Interviewer: The target is a 2Fe-2S ferredoxin-type domain-containing protein: MKKISLIINGSPKEIEVAPTMRLLDVIRDVLGLTGTKEGCGEGECGACTVLIDGKPVDSCLVLVGQVQGREITTIEGLSSGNELHPLQKAFIEEGAIQCGYCTPGMILSAKSLLDSNPKPSEEEIRRGISGNLCRCTGYKKIVKAVQVVCSGGDDNE

The starting minibinder is: PSMYERMRAILRELIEVVGRDNPEIRRVLERERRLMTEDNLEIILKRLSDRLIEFQGEGKLSHRQRRRWQRIMARMFDLIYNQ

Predicted complex (target, then binder):
Amino acid sequence: MKKISLIINGSPKEIEVAPTMRLLDVIRDVLGLTGTKEGCGEGECGACTVLIDGKPVDSCLVLVGQVQGREITTIEGLSSGNELHPLQKAFIEEGAIQCGYCTPGMILSAKSLLDSNPKPSEEEIRRGISGNLCRCTGYKKIVKAVQVVCSGGDDNE
Amino acid sequence: PSMYERMRAILRELIEVVGRDNPEIRRVLERERRLMTEDNLEIILKRLSDRLIEFQGEGKLSHRQRRRWQRIMARMFDLIYNQ
Repeated sequence: MKKISLIINGSPKEIEVAPTMRLLDVIRDVLGLTGTKEGCGEGECGACTVLIDGKPVDSCLVLVGQVQGREITTIEGLSSGNELHPLQKAFIEEGAIQCGYCTPGMILSAKSLLDSNPKPSEEEIRRGISGNLCRCTGYKKIVKAVQVVCSGGDDNE
Repeated sequence: PSMYERMRAILRELIEVVGRDNPEIRRVLERERRLMTEDNLEIILKRLSDRLIEFQGEGKLSHRQRRRWQRIMARMFDLIYNQ
């Protein structure tokens, strides 16, 4: 067991865990943040995507010891109080959510994209989410949801 | 083989897997290999983790390269912490 210091959704946390625990399991089982989902468990589907220092990472492959002192953003960290993030609203409004397993990772990948490229082309959107596999929802609806955020909001937060 | 020798062999594999087509990544990883001693394996492990995050954030790794590097990191962590 080692003391691991992280910033989770803007809040400093100190936890005592084995440094070889998967980051996914720490997020879900130690921190109780169950919005991050496990899909394949092998780094292929992206359902477990979180942001580490603003960049998308497959938390099922990352060990908690690798991210000592880093900032982690999960889907729970996007909303403020009882208000949804514009991307969350757009996914709901465009019908880009069906089974919901891919949705948290897809939203976080889209957020990372929009943070660095606020007006991406369709091709740039598709590339930015290419690490996230979704069999339930058509990518057309997901791309549309991202486009709604970048075209309709001059305060995309 | 000692933990140092096994760790060094795994780092050589990392260099071949992700550094083959990228001279900048190869140069950085070779520097870490030269710095590795029997006494600093945990420090090297942290630096390799930091390098991965840095190169990924700069858009210098394909999805496939990132996955391969992360899987190699898991093997290094197992070696050092699970003995």

Every structure and outcome here is computed, not measured.

What happens when binder Arg66 goes to Glu and Arg71 to His, both in helix 4?

Designer: Predicted affinity holds about level, so the start remains the parent sequence, the best so far. Arg66 forms a salt bridge with target Asp58, whereas Glu puts a like charge beside it. Binder Arg67 gains packing against target Leu61, which may compensate. Position 71 makes no lasting contact either way.

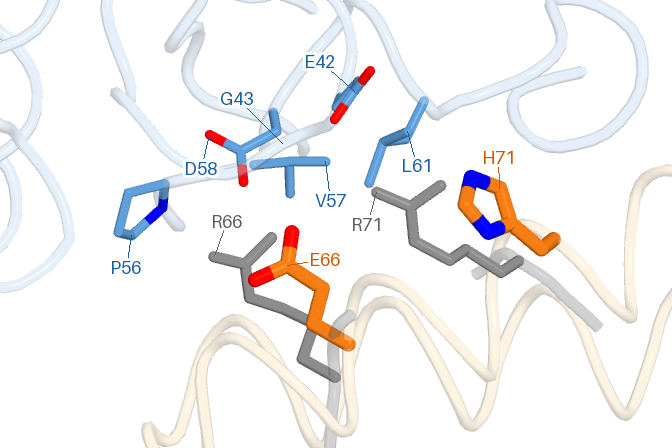
Binder Arg66 to Glu and Arg71 to His near target Asp58 and Leu61, with old side chains gray, new ones orange and target residues blue. Dashes in these pictures mark polar contacts in a single prediction; the description keeps to bonds found in a majority of the models.

Interviewer: And binder Gln70 to Met, in the same helix?

Designer: Predicted affinity rises, and Met70 is carried forward. Gln rests against target Leu61 and hydrogen-bonds to target Gln66. Met gives up that bond but reaches both Leu61 and Leu63 on the target, suggesting that a flexible, nonpolar chain suits this patch. Binder Gln56, His63 and Arg67 also gain hydrogen bonds, respectively to the target's Asp58 backbone, Glu44 and Glu42 backbone.

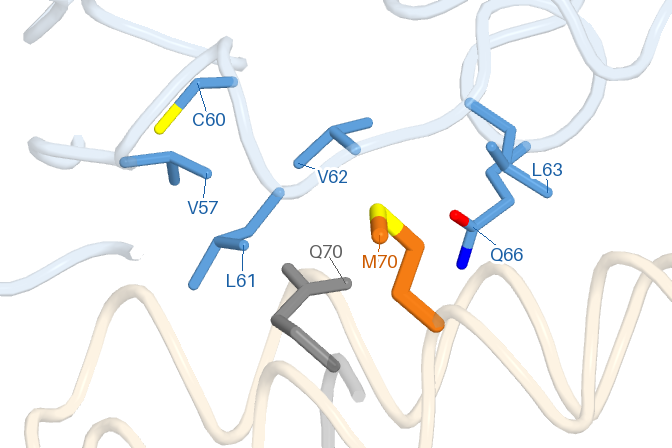
Binder Gln70 to Met beside target Leu61, Leu63 and Gln66.

Interviewer: What about Ser49 to Gly with Ile53 to Val, in the binder's helix 3?

Designer: Predicted affinity falls, and both are dropped. Gly loses most of the serine's contact with target Gln66, while the shorter Val lies against target Ile52 instead of target Arg70. Binder His63 also loses its hydrogen bond. Reduced packing or a more flexible helix could be responsible, but this round cannot separate the substitutions.

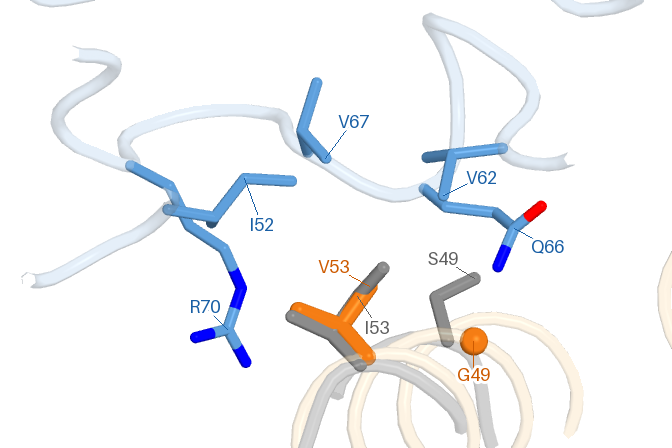
Binder Ser49 to Gly and Ile53 to Val near target Ile52, Gln66 and Arg70.

Interviewer: How does binder Asp78 to Glu fare, in helix 4?

Designer: It leaves predicted affinity much the same, and the parent sequence stands. Either acid only grazes target Thr20, so the extra length appears to add nothing.

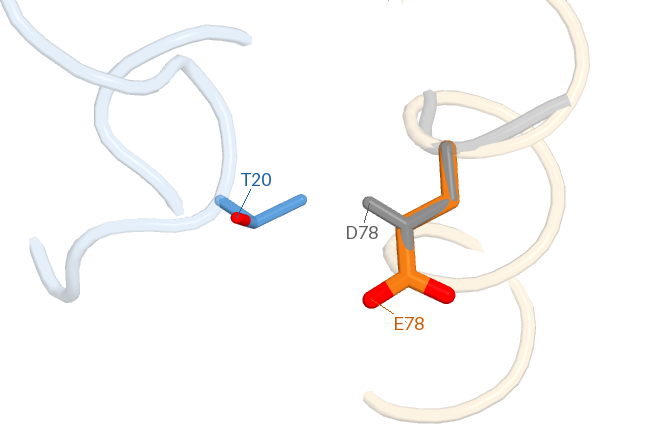
Binder Asp78 to Glu near target Thr20.

Interviewer: And binder Arg33 to Glu, in helix 2?

Designer: Predicted affinity is steady, so Arg stays. Neither residue keeps contact with the target, which probably explains why reversing the charge is tolerated.

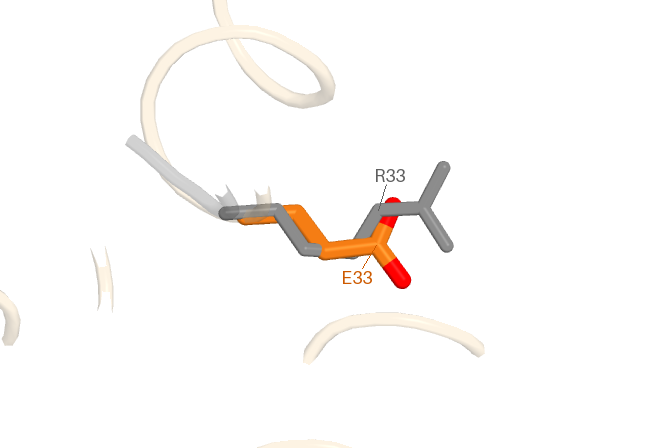
Binder Arg33 to Glu, with no target residue close enough to draw.

Interviewer: What comes of binder Phe77 to Leu with Tyr81 to Phe, in helix 4?

Designer: A fall in predicted affinity, so neither is kept. Phe77 lies against target Pro19, Gly65 and Gln66. Leu trades the last for target Thr20 and Leu63. At 81, Phe lacks the hydroxyl but stays on target Lys2 and adds target Pro19. The contacts don't readily explain the fall, and either substitution could cause it.

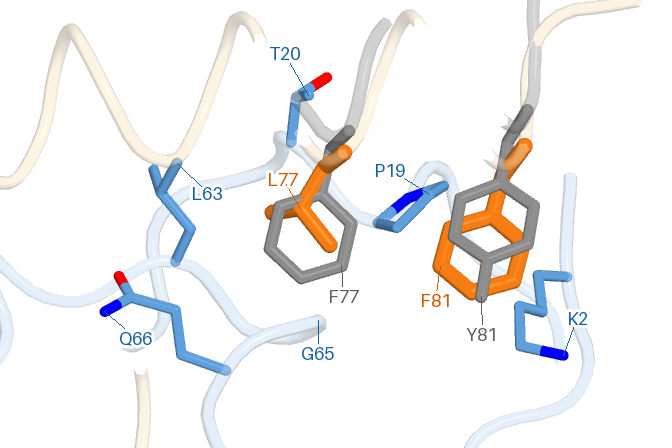
Binder Phe77 to Leu and Tyr81 to Phe near target Lys2, Pro19 and Gly65.

Interviewer: What does binder Asp50 to Gly do in helix 3?

Designer: Predicted affinity hardly moves, and Asp remains. Its salt bridge to target Arg70 disappears with Gly, so that pairing seems to contribute little, perhaps because water competes for both charges.

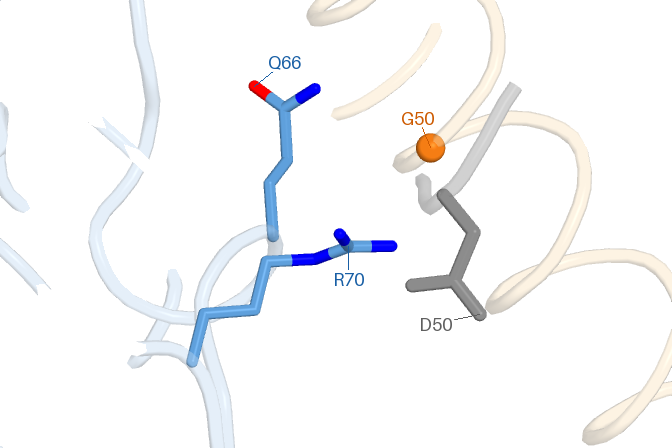
Binder Asp50 to Gly beside target Gln66 and Arg70.

Interviewer: And binder Phe77 to Lys?

Designer: Predicted affinity falls sharply, so Phe stays. The variant cannot be placed reliably on the target, leaving its contacts unknown. A charged chain is plausibly a poor replacement for a ring that covers target Pro19 and Gly65.

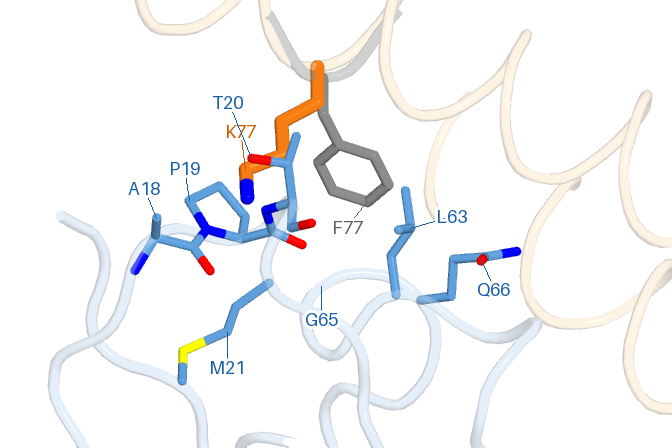
Binder Phe77 to Lys, laid onto the parent's pose, near target Pro19, Gly65 and Gln66.

Interviewer: How about binder Asp50 to Glu together with Met70 to Phe?

Designer: There is no real change in predicted affinity, and the parent sequence is retained. Glu50 loses the bridge to target Arg70. Phe70 keeps both target leucines and adds target Val62, while binder Phe77 reaches target Leu63 and binder His63 loses its bond to target Glu44. Position 70 seems to accept a larger nonpolar group, though gains and losses may cancel.

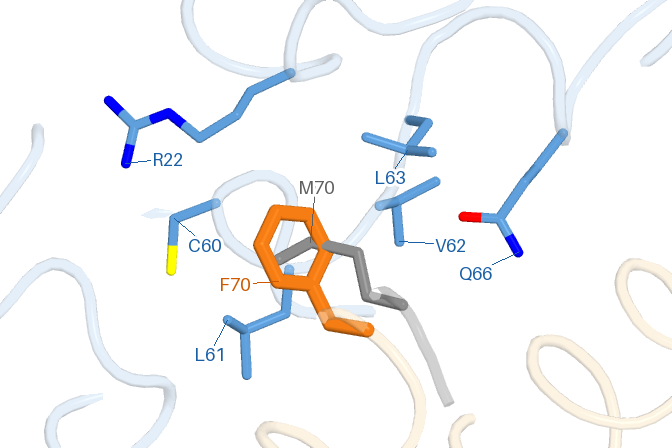
Binder Met70 to Phe against target Leu61, Val62 and Leu63.

Interviewer: What if binder Phe77 goes to Gly?

Designer: Predicted affinity falls a long way, and the substitution is discarded. No dependable bound arrangement emerges. Gly removes the ring without adding a charge, which suggests the packing itself matters, although Gly may also loosen helix 4.

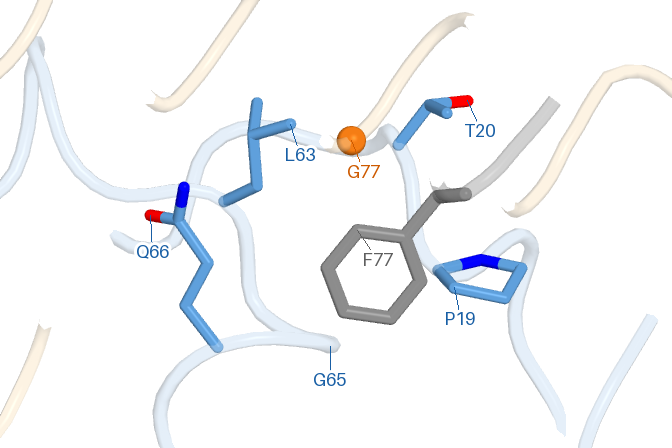
Binder Phe77 to Gly near target Pro19, Gly65 and Gln66.

Interviewer: And binder Leu52 to Tyr, in helix 3?

Designer: Predicted affinity rises, so Tyr52 joins the parent sequence. Leu only brushes target Gln66. Tyr settles against target Leu61, Val62 and Gln66 and hydrogen-bonds to the backbone of that leucine. A longer, aromatic side chain with a polar tip apparently spans a gap, outweighing the loss of binder Arg67's bond to the target Glu42 backbone.

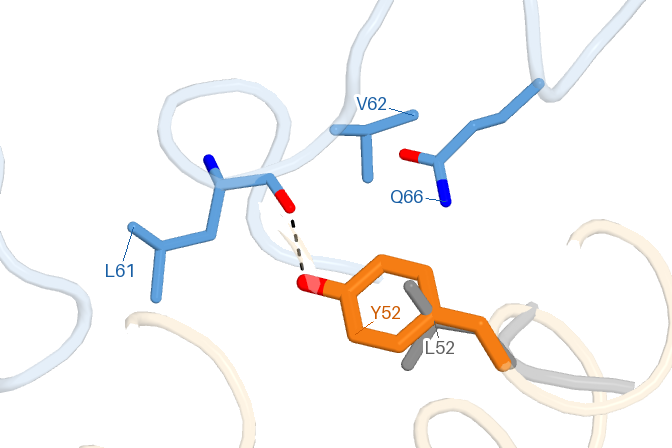
Binder Leu52 to Tyr beside target Leu61, Val62 and Gln66.

Interviewer: What does binder Phe77 to Asn give?

Designer: A steep fall in predicted affinity, so Phe is retained. Asn just skims target Pro19 and Thr20, and the packing on target Gly65 and Gln66 is gone. Binder Tyr81 gains a hydrogen bond to target Lys2, but a small polar residue seems unable to replace the ring's broad surface.

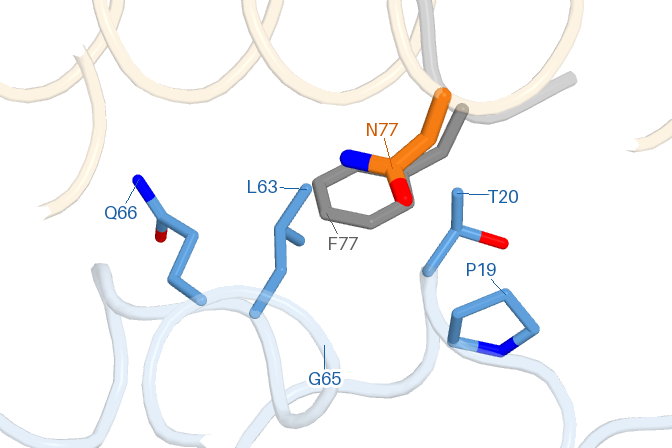
Binder Phe77 to Asn near target Pro19, Thr20 and Gly65.

Interviewer: And binder Tyr52 to Pro with Phe77 to Trp?

Designer: Predicted affinity falls heavily, and neither is adopted. There is no trustworthy pose to interpret. Pro removes the tyrosine's ring and hydroxyl and may distort helix 3, while Trp may be too bulky. This round doesn't tell us how Trp would fare alone.

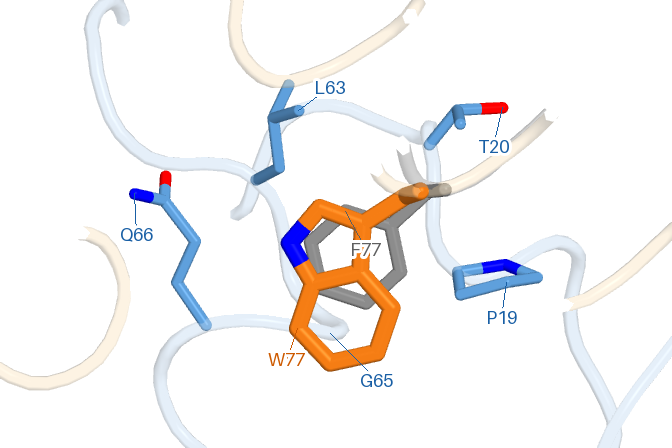
Binder Phe77 to Trp near target Pro19, Leu63 and Gln66.

Interviewer: How does binder Arg67 to Lys compare, in helix 4?

Designer: It is about even in predicted affinity, so Arg stays. Arg lies against target Glu42 and Leu61; Lys keeps the leucine contact and forms a salt bridge with the glutamate, whose backbone also gains a bond from binder His63. Either long, positive side chain seems to serve.

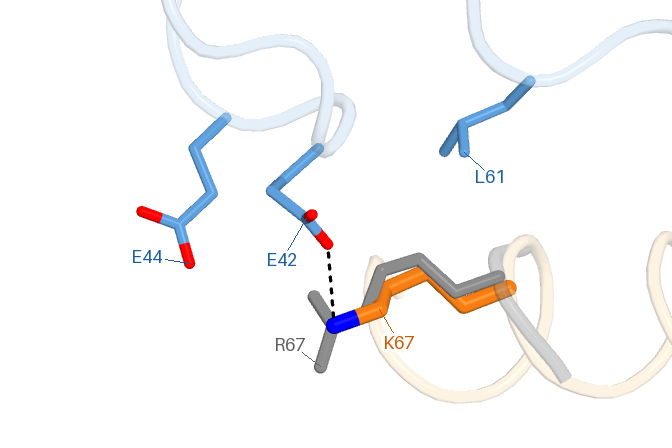
Binder Arg67 to Lys beside target Glu42, Glu44 and Leu61.

Interviewer: What about binder Glu30 to Leu, in helix 2?

Designer: Predicted affinity is essentially unchanged, and Glu is kept. Neither side chain engages the target consistently, so the added nonpolar surface presumably finds no partner there.

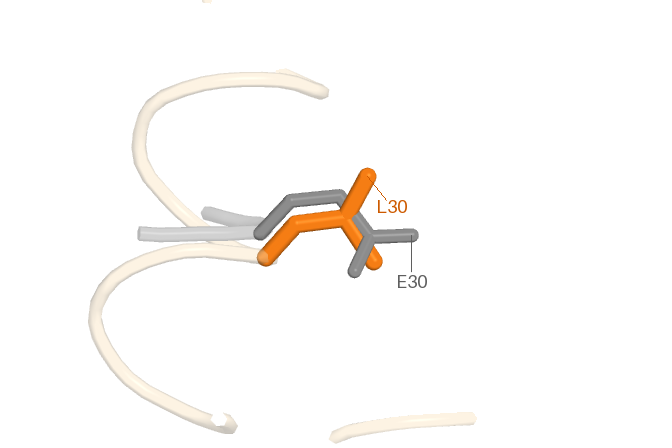
Binder Glu30 to Leu, with no target residue near enough to show.

Interviewer: And binder Arg66 to Lys with Ala74 to Pro, both in helix 4?

Designer: Predicted affinity rises, and both enter the parent sequence. Lys66 preserves the bridge to target Asp58 but loses a hydrogen bond to the target Gly43 backbone. Pro74 keeps alanine's contact with target Thr20 and adds target Leu63. Binder Arg67 regains its bond to the target Glu42 backbone and pairs with target Glu44, while binder Met73 eases off target Gln66. Proline usually strains a helix, yet here it may improve the fit. Neither substitution can take the credit alone.

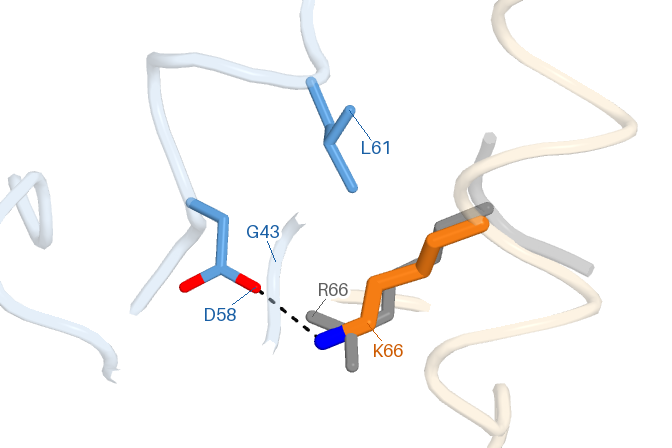
Binder Arg66 to Lys near target Gly43, Asp58 and Leu61.

Interviewer: What follows from binder Ile53 to Thr with Lys66 to Arg?

Designer: Predicted affinity falls sharply, so the parent sequence stands. Ile53 nestles among target Ile52, Val62, Val67 and Arg70, whereas the smaller, more polar Thr makes only glancing contacts. Arg66 keeps the salt bridge and recovers its bond to target Gly43, but binder Arg67 loses its hold on target Glu42 and Leu61. Binder Lys46 also ends up near the like charge of target Arg70. Lost nonpolar packing at 53 is a plausible cause, though it isn't isolated.

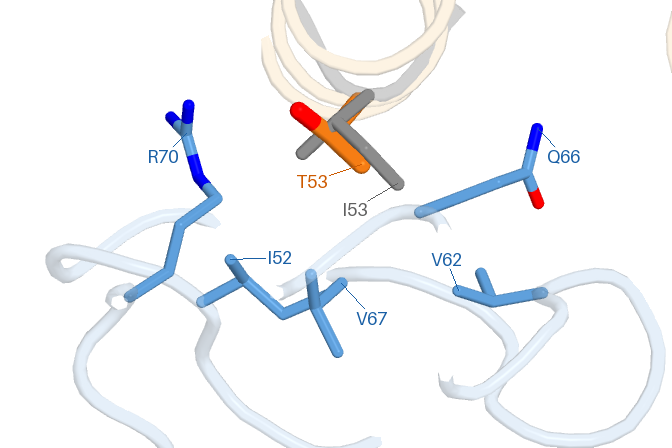
Binder Ile53 to Thr among target Ile52, Val62, Val67 and Arg70.

Interviewer: How about binder Gly57 to Ser in helix 3, with Met73 to Glu in helix 4?

Designer: Predicted affinity stays roughly where it is, and neither is carried forward. Both original residues touch the target only lightly. Ser57 now rests on target Lys55, Glu73 packs against and hydrogen-bonds to target Gln66, and binder Gln56 bonds to the target Leu61 backbone. These additions may only repay the cost of shedding water.

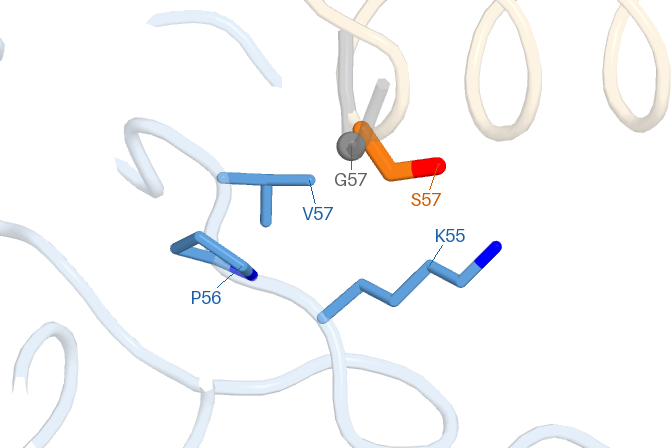
Binder Gly57 to Ser beside target Lys55, Pro56 and Val57.

Interviewer: And binder Ala9 to Glu with Val17 to Lys, in helix 1?

Designer: Predicted affinity is again level, leaving the parent sequence as it is. Neither position has a stable target contact before or after, so the new charges probably lie outside the interface.

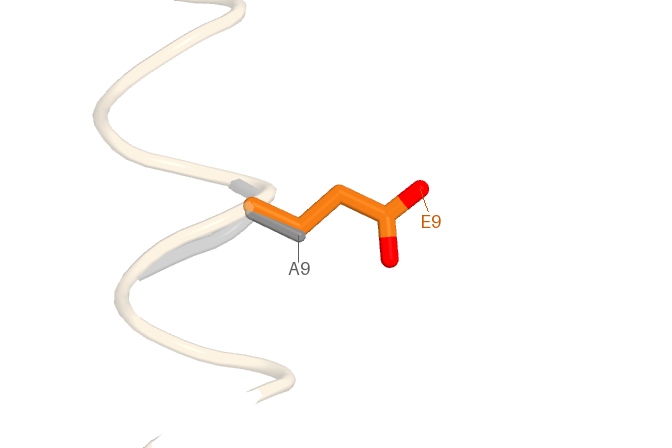
Binder Ala9 to Glu, with no target residue within drawing range.

Interviewer: Which design comes out best overall?

Designer: The one from round 16, combining Gln70 to Met, Leu52 to Tyr, Arg66 to Lys and Ala74 to Pro. Its predicted affinity is far above the start's, and its interface is modelled with confidence.

Its sequence is: PSMYERMRAILRELIEVVGRDNPEIRRVLERERRLMTEDNLEIILKRLSDRYIEFQGEGKLSHRQKRRWMRIMPRMFDLIYNQ

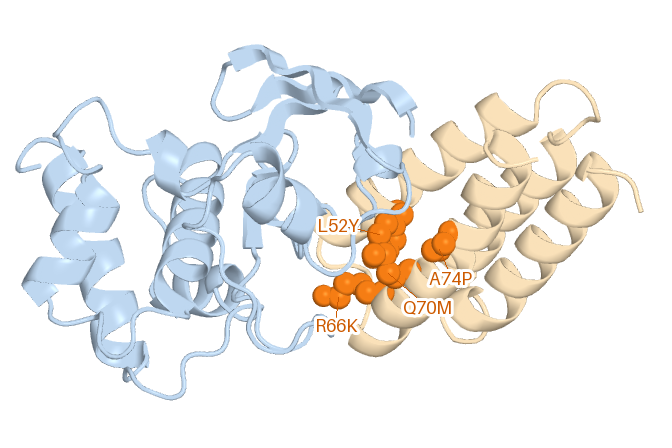
The final complex, with the target pale blue, the binder pale orange and side chains that differ from the start as orange spheres.

Interviewer: So what does this target want from a binder?

Designer: The predictions favor nonpolar packing from helices 3 and 4 around target Leu61, Val62 and Leu63. On the binder, that means Tyr52, with its ring and its bond to the target backbone, and Met70, where Phe may also serve. Ile53 and Pro74 belong to that surface too, though their evidence comes from paired substitutions. The clearest preference is for binder Phe77 over target Pro19, Gly65 and Gln66.

Alongside these, the best design sets Lys66 and Arg67 against target Asp58, Glu42 and Glu44, although individual salt bridges can be lost with little predicted cost. The substitutions in helices 1 and 2 make little difference. The predictions argue against charged, small polar or absent side chains at binder position 77 and, less certainly, against shrinking Ile53 or putting proline at 52.